The target is a 3'-5' exoribonuclease from Alphaproteobacteria.

Target sequence: MKIWFDTEFLEDGKTIKLISIGMVREDGERLYMEAPEAEYLAGSDPWLKANVLPNLRGGPHIFSRDQMAAHIQIFAGPKPEFWAYYASYDWVALCQLYGRMIDLPDGFPMFVRDLQQAIMLSGRGKPPEQTHGTHDALEDALWTRDAWTWLHDSTFGGAGILTSLTGPGFKPLSADPATTATEA

Starting binder: NDIDFSDSSPKTHISGLSELAKQPLKNKKQRRNILEHALFFVEYLKENGIEVDPELLKVIDQFKKKYFS

The predicted pose of the binder on its target:
């Protein structure tokens, strides 16, 4: 099961403290959770207070860390493939719900797939601009899926390229400026 | 708002618990946490006025019988 995720966290140069996590599965199912300390952590740093705290949902989205770990395990299934954008700290925050990386559920990967690395290696330049609320972990996860989809639609090995070649004549695959803007 | 289940689907819990009951879960803390979360989720649905699908209760019982009998 392919899963795109994002986190909000407090970092202090020594630790990463999870505030919120958002996930979307390749079948469209979604998950959003906040840590019990989310409001406190987001309020303790000027940038987080301005940019993250206003987007916290509170109330029924607050779970203990053990509940977050169990819920992700139920959601992800037996062999998840995790993707995040600039994924290093997001991966640490997720793994710490289980303890050390060796304490991850059976069938979880011992590594994350970093979308920024995949984009860099592709030579495609910048992904589509995010047009929905930034610094919300679920909205950022949905954008990560959309940017992943954009990256994979353009490969010569992809079905999109073959589909364009089956059309009449030498029609360009993407000439519509509105289509390009929608991808952002 | 607070009742948007697009973020925590009952169908996802049914399918996920059913699949985990088929897998060899070796970690006893994970077994306990999954059962505790599943029971919490049933109460979460009730507190939000959502009818609990009998299939959810069935898959929870199957998981409990496998790991806590």
């Amino acid at each position: 099961m392919k899963i795109w995720f994002d986190t909000e966290f407090l970092e202090d140069g020594k630790t990463i403290k999870l505030i919120s996590i958002g996930m979307v599965r390749e079948d469209g199912e979604r998950l959003y959770m906040e840590a019990p300390e989310a409001e406190y952590l987001a309020g303790s740093d000027p940038w987080l207070k301005a940019n993250v705290l206003p987007n916290l949902r509170g109330g029924p989205h607050i779970f203990s860390r053990d509940q977050m770990a169990a819920h992700i395990q139920i959601f992800a299934g037996p062999k998840p493939e995790f993707w995040a954008y600039y994924a290093s700290y997001d991966w640490v925050a997720l793994c710490q719900l289980y303890g050390r990386m060796i304490d991850l559920p059976d069938g979880f990967p011992m590594f994350v797939r970093d979308l920024q690395q995949a984009i860099m290696l592709s030579g495609r330049g910048k992904p589509p601009e995010q047009t929905h609320g930034t610094h919300d972990a679920l909205e950022d996860a949905l954008w990560t899926r959309d940017a992943w989809t954009w990256l994979h639609d353009s490969t010569f090995g992809g079905a999109g390229i073959l589909t364009s070649l089956t059309g009449p004549g030498f029609k360009p695959l993407s000439a519509d400026p509105a289509t390009t803007a929608t991808e952002a | 708002n607070d009742i948007d289940f697009s973020d925590s689907s009952p169908k996802t819990h049914i399918s996920g618990l059913s699949e985990l009951a088929k897998q060899p879960l070796k970690n006893k803390k994970q077994r306990r946490n999954i059962l505790e979360h599943a029971l919490f989720f049933v109460e979460y649905l009730k507190e939000n006025g959502i009818e609990v699908d009998p299939e959810l209760l069935k898959v929870i019982d199957q998981f409990k019988k496998k790991y806590f009998s």

Every structure and binding outcome described here was predicted computationally, and none was measured.

The first variant, P24N+Q30R+I34K+F40Y, was a far poorer predicted binder than the starting design, which remained the template. No reliable pose emerged. In the template's second helix, Gln30 hydrogen-bonded to target Gln73 and the Asp103 backbone, while binder Ile34 lay against target Gln73 and Ile74. Two long, positive side chains may have fitted badly there, but the four substitutions cannot be judged separately.

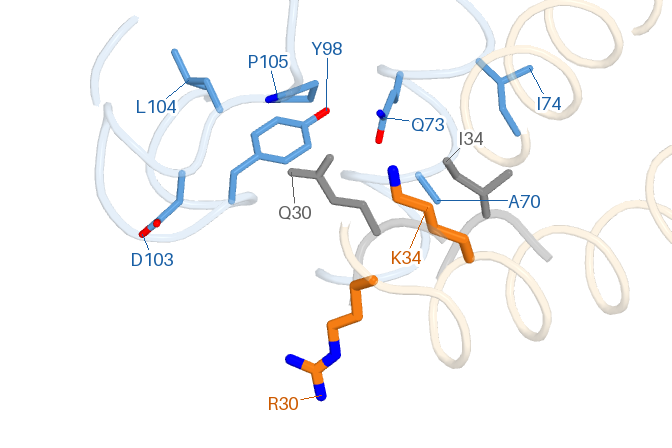
Q30R and I34K laid onto the template's pose near target Gln73, Ile74 and Asp103, with old side chains gray, new ones orange and target residues blue. These views use one predicted model apiece and draw its polar contacts as dashes; some don't hold up in repeat predictions, and the text doesn't count them.

D7E+L20R+K29E+N33I was also predicted to destabilize the complex severely, and the variant could not be placed with confidence. Binder Lys29 had formed a salt bridge with target Asp66, and binder Asn33 had rested on the same residue, so a glutamate at position 29 probably introduced repulsion. L20R also put a charge where leucine had covered target Gln73 and Ile74, and D7E lengthened a loop side chain paired with target Arg57.

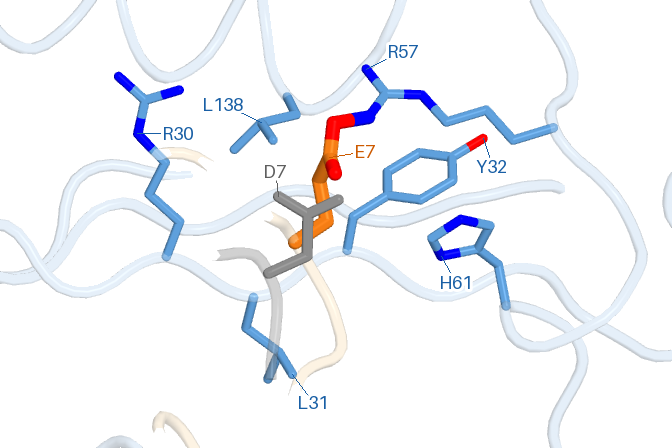
D7E near target Tyr32, Arg57 and His61.

S8T+E19D gave a far better predicted binder and became the template. In the binder's N-terminal loop, Ser8 had hydrogen-bonded to target His71, and Thr8 did so through its backbone. Neighboring Ser9 gained contacts with target Phe75 and the Arg30 backbone, although it and binder Thr12 lost hydrogen bonds to target Glu29. Binder position 19 only grazed target Pro78 before and after, so the likelier cause is that the branched threonine settled the loop.

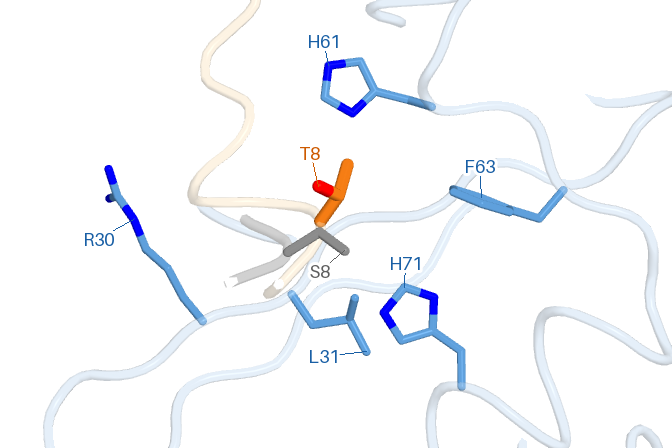
S8T with target Arg30, Phe63 and His71.

H13F+Q23R+Y44W+V59A was predicted to stabilize the complex and was carried forward. In the binder's first helix, Phe13 lay on target His71 and Ile74 as histidine had, and its less polar ring plausibly suited that surface. Binder Arg23 added a hydrogen bond to the backbone of target Pro78. Binder Trp44 gave up tyrosine's contacts with target Pro60 and Phe63, and position 59 stayed off the interface. The pose also shifted, so no single substitution can take the credit.

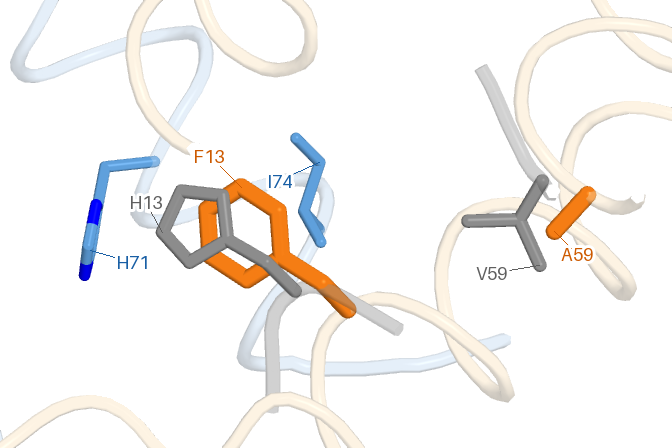
H13F and V59A, with target His71 and Ile74.

S6G alone produced a better predicted binder, which became the next template. Binder Ser6 had made no lasting contact, whereas Gly6 formed a backbone-to-backbone hydrogen bond with target Tyr32. On either side, binder Phe5 settled onto target Phe63 and binder Asp7 onto target Leu31 and Tyr32, while the binder's Ile3 and Asp4 lost contacts. Glycine allows backbone angles that other residues disfavor, which may have let the loop lie along the target's strand.

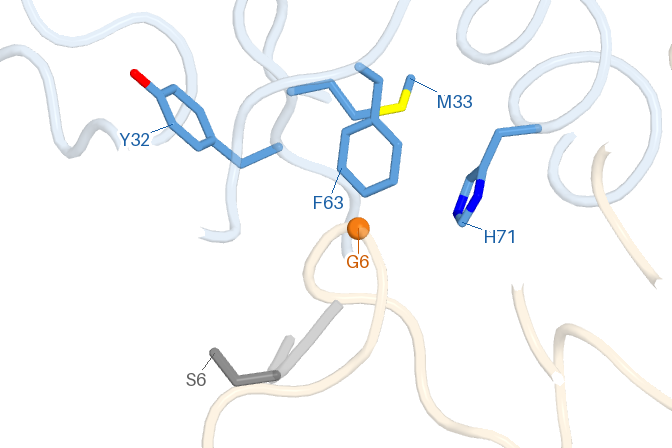
S6G near target Tyr32 and Phe63, with the old binder laid onto the new pose.

With H37K, the complex was predicted to be destabilized. His37, in the binder's second helix, had sat among target Phe63, Gln67, Ala70 and His71, hydrogen-bonding to His71. Lysine kept that bond and most of the packing, but lost Phe63. A flat ring probably filled this site better than a flexible, charged chain.

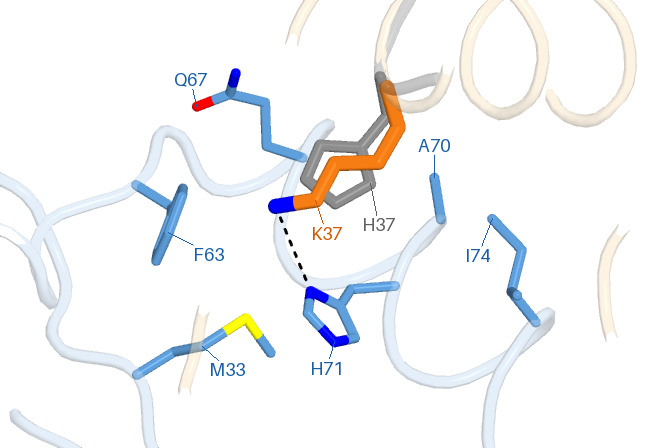
H37K among target Phe63, Gln67, Ala70 and His71.

L20Y+R23T made a much poorer predicted binder. Binder Leu20 had lain over target Gln73 and Ile74. Tyrosine left Ile74 for Gly77 and Pro78 and made hydrogen bonds to the target backbone, while binder Thr23 still contacted Pro78. Farther away, binder Phe5 and Gly6 lost their contacts. The larger ring may have disturbed the binder's seating, at a cost its new hydrogen bonds did not repay.

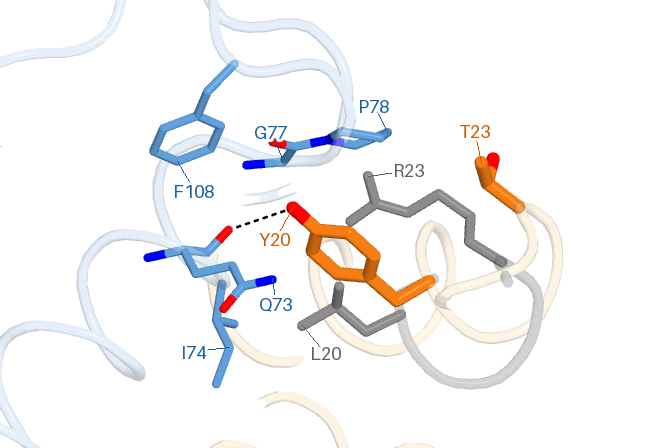
L20Y and R23T beside target Gln73, Ile74, Gly77 and Pro78.

G6N+F13H+L20A+N33V was predicted to destabilize the complex greatly and yielded no trustworthy pose. It replaced the glycine that bonded to target Tyr32 and reduced the nonpolar surface that binder Phe13 and Leu20 had offered target Ile74. It also put valine where binder Asn33 had met target Asp66. Any of these could have contributed.

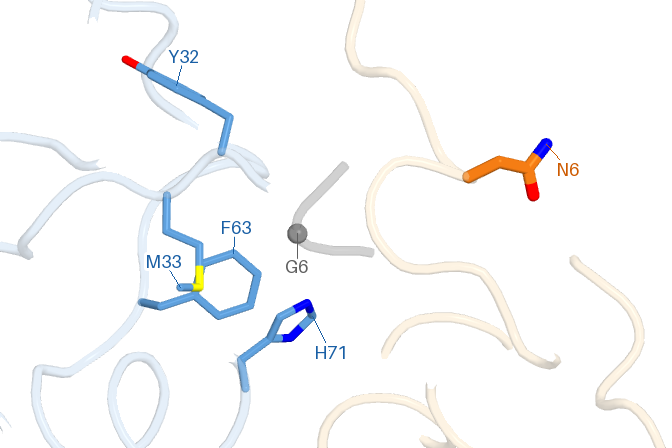
G6N laid onto the template's pose near target Tyr32 and Phe63.

The L25F+N33A variant was a poorer predicted binder. Binder Phe25 made fuller contact with target Gln73 than leucine had, but Ala33 hardly reached target Asp66, against which asparagine had rested. The salt bridge from binder Lys29 to Asp66 disappeared too, suggesting that the losses around this aspartate outweighed the new packing.

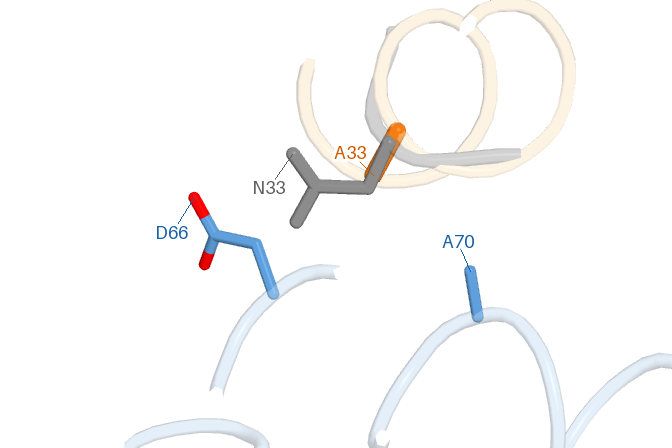
N33A opposite target Asp66 and Ala70.

G6R was predicted to destabilize the complex. The backbone bond from binder position 6 to target Tyr32 was lost, and the new arginine lay close to the like-charged target Arg30. Binder Asp7 took over the bond to Tyr32, but binder Phe5 left target Phe63 and His71. Both repulsion and the loss of glycine's flexibility are plausible causes.

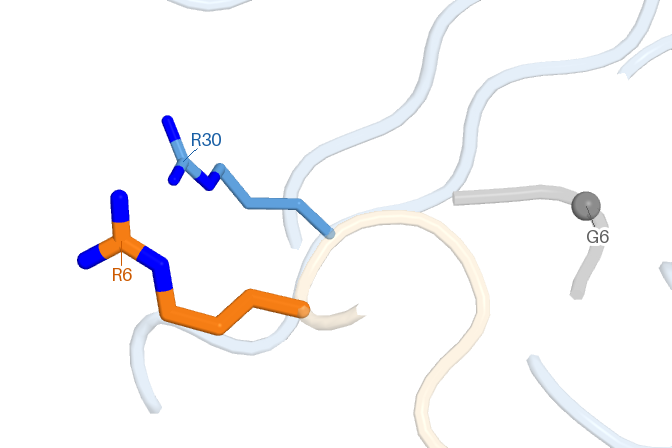
G6R and target Arg30, with the old binder laid onto the new pose.

H37Q gave a poorer predicted binder. Glutamine hydrogen-bonded to both Gln67 and His71 of the target, yet, like lysine, it lacked histidine's contact with target Phe63. Since a neutral and a charged replacement both fell short, the ring's shape probably mattered more than additional hydrogen bonding.

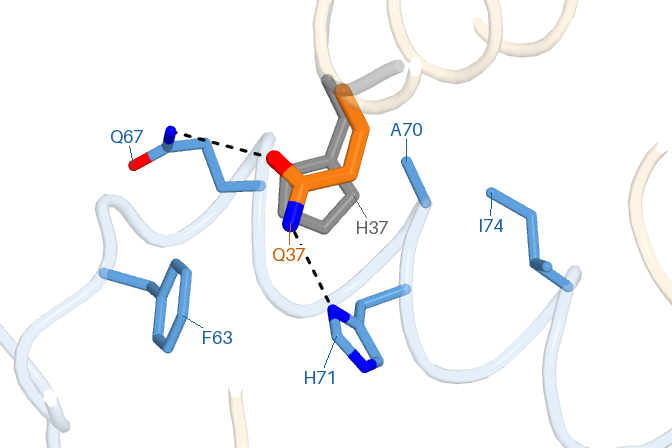
H37Q with target Phe63, Gln67 and His71.

For F5D, the prediction was a destabilized complex. Binder Phe5 had nestled against the rings of target Phe63 and His71. Aspartate instead formed a salt bridge with target Arg30, and binder Asp7 came away from target Leu31 and Tyr32. The new charge pair apparently could not replace an aromatic anchor for the loop.

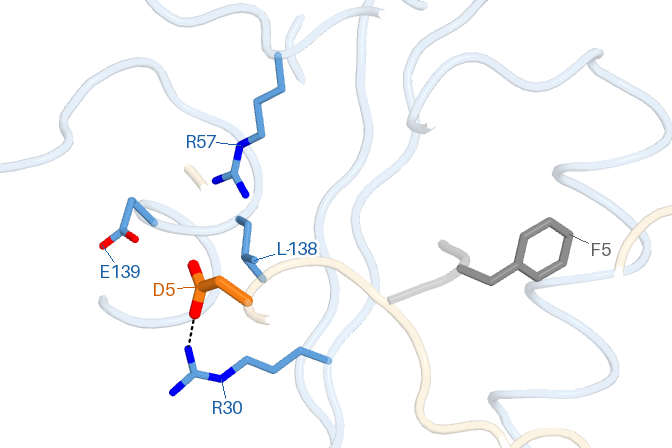
F5D near target Arg30 and Arg57, with the old binder laid onto the new pose.

D7A left predicted binding about unchanged, and the template kept Asp7. Alanine preserved the packing against target Leu31 and Tyr32 while giving up the salt bridge to Arg57 and hydrogen bond to His61 seen in this template. Those polar links seem to have added little, perhaps because water competes well for such groups.

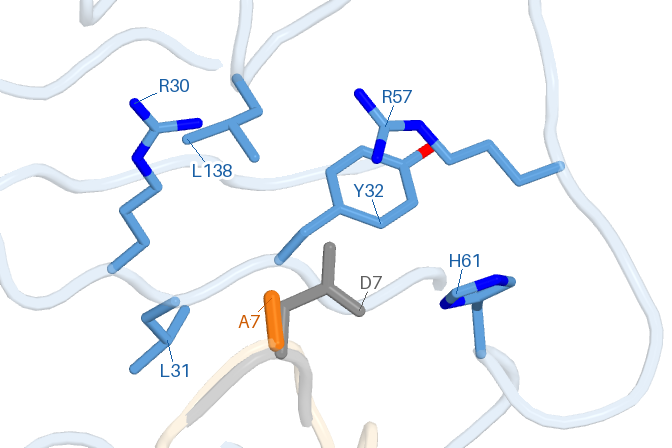
D7A beside target Leu31, Tyr32, Arg57 and His61.

F13Y+L20F+R23K+F40L was a far poorer predicted binder. Binder Tyr13 kept its packing and added a hydrogen bond to target His71, but binder Phe20 lost target Ile74. The binder's Lys23 and Leu40 only brushed target Pro78 and Gln67, respectively, and its loop lost contacts with target Leu31 and Tyr32. As with L20Y, a ring at position 20 coincided with a disturbed loop, though neither substitution was tested alone.

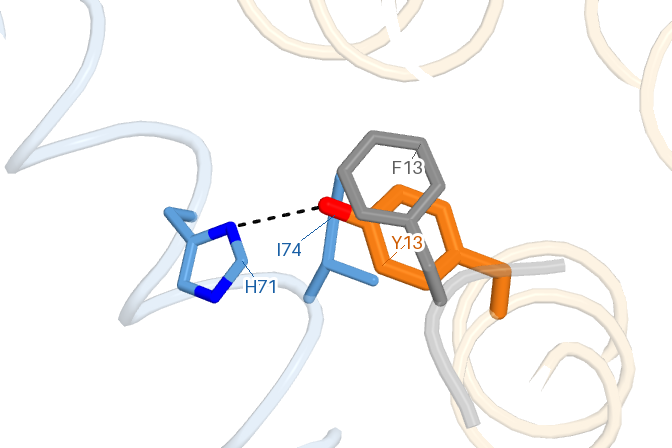
F13Y with target His71 and Ile74.

F40V+I50E made essentially no difference to predicted stability and was not adopted. Binder Phe40 had leaned on target Gln67, which valine scarcely reached, and binder position 50 had no persistent target contact in either form. The ring at position 40 therefore appeared dispensable.

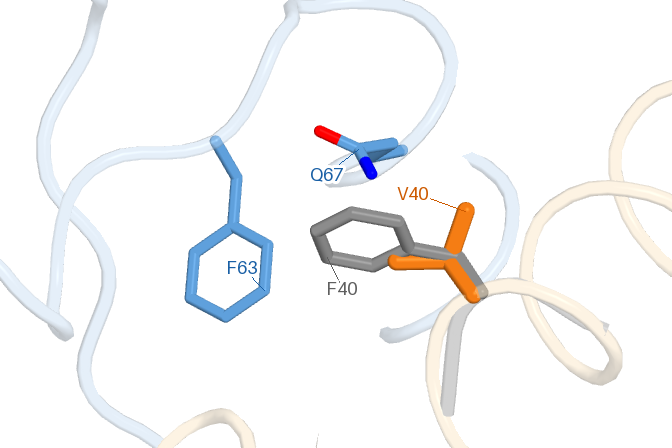
F40V near target Phe63 and Gln67.

F5L+L17E+Q30M+I34V was predicted to destabilize the complex strongly, and the binder adopted a different pose. Its Leu5 no longer lay on target Phe63 and His71, and its Met30 lacked glutamine's hydrogen bonds to target Gln73 and Asp103. Binder Val34 met target His71 instead of Ala70, Gln73 and Ile74, while binder Glu17 lost leucine's slight contact with Ile74. Altering several anchors together probably left too little to hold the original orientation.

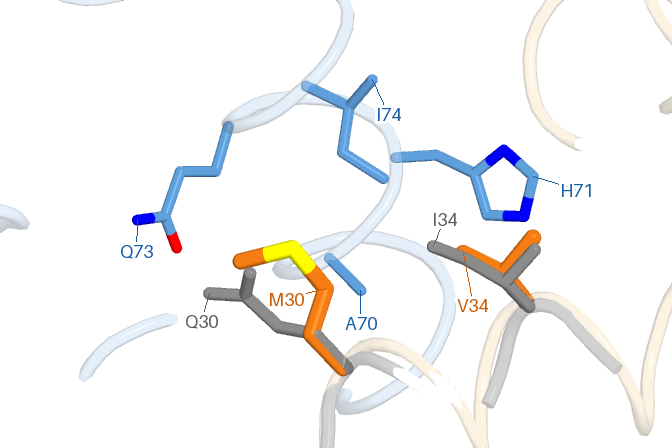
Q30M and I34V near target Ala70, His71, Gln73 and Ile74, with the old binder laid onto the new pose.

F5E resulted in a poorer predicted binder. Glutamate abandoned target Phe63 and His71 without finding another partner, and binder residues 7 to 9 lost contacts along the target's Glu29 to Leu31 strand. Both acidic replacements thus pointed to the value of phenylalanine's packing here.

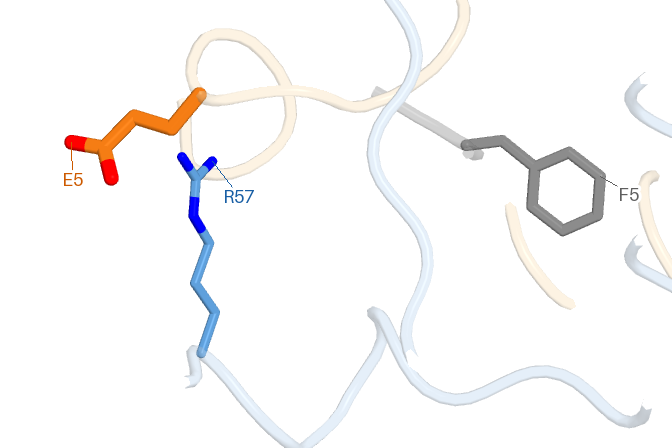
F5E and target Arg57, with the old binder laid onto the new pose.

S9D+R23T+L25R+Q30A was predicted to destabilize the complex greatly, with a shift in pose. Binder Ser9 had hydrogen-bonded to target Glu29, whereas aspartate placed a like charge beside it. Binder Ala30 lost the bonds to target Gln73 and Asp103, and binder Thr23 only skimmed target Pro78. A new bond from binder Arg25 to the backbone of target Asp106 evidently did not compensate.

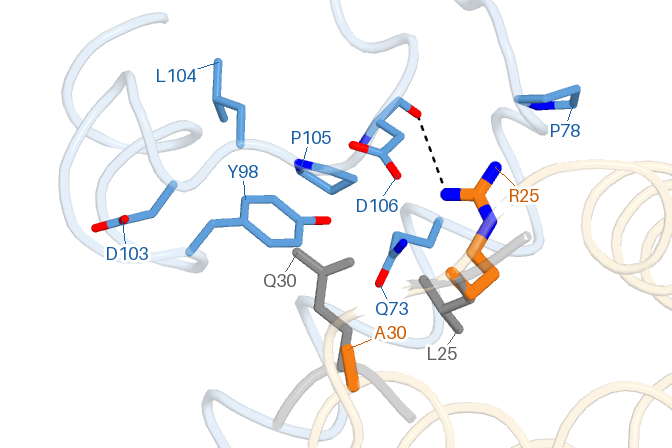
Q30A and L25R near target Gln73, Asp103, Pro105 and Asp106.

The best design overall carried S6G+S8T+H13F+E19D+Q23R+Y44W+V59A. It was a far better predicted binder than the start, with a confidently modelled interface.

Final sequence: NDIDFGDTSPKTFISGLSDLAKRPLKNKKQRRNILEHALFFVEWLKENGIEVDPELLKAIDQFKKKYFS

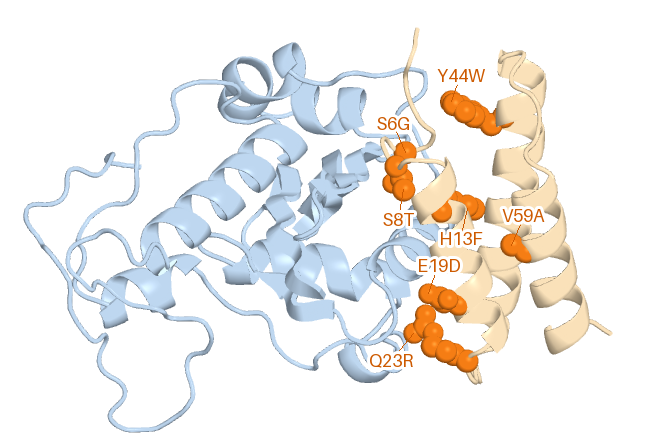
The whole final complex, with the target pale blue, the binder pale orange and side chains that differ from the start as orange spheres.

The predictions favor a binder whose N-terminal loop lies along the target's Glu29 to Tyr32 strand. In that loop, they favor an aromatic Phe5 against target Phe63 and His71, and Gly6 for the backbone bond to target Tyr32. Small hydroxyl residues, Thr8 and Ser9, appear to suit the next stretch of the binder, though they were only tested in combinations.

In the binder's helices, the favored pattern is nonpolar Phe13, Leu20 and Ile34 around target Ile74, with the His37 ring reaching target Phe63 and His71. Polar contacts flank this patch, from binder Gln30 to target Gln73 and Asp103, and from binder Lys29 and Asn33 to target Asp66. Of these positions, only 37 was varied alone.

Binder positions 7 and 40 tolerated smaller side chains. The predictions argue against acids at position 5 and flexible polar chains at 37 and, less directly, against aromatic rings at 20, charges over target Ile74, and like charges beside target Glu29, Arg30 or Asp66. They generally favor keeping the central packing over trading it for an extra hydrogen bond or salt bridge.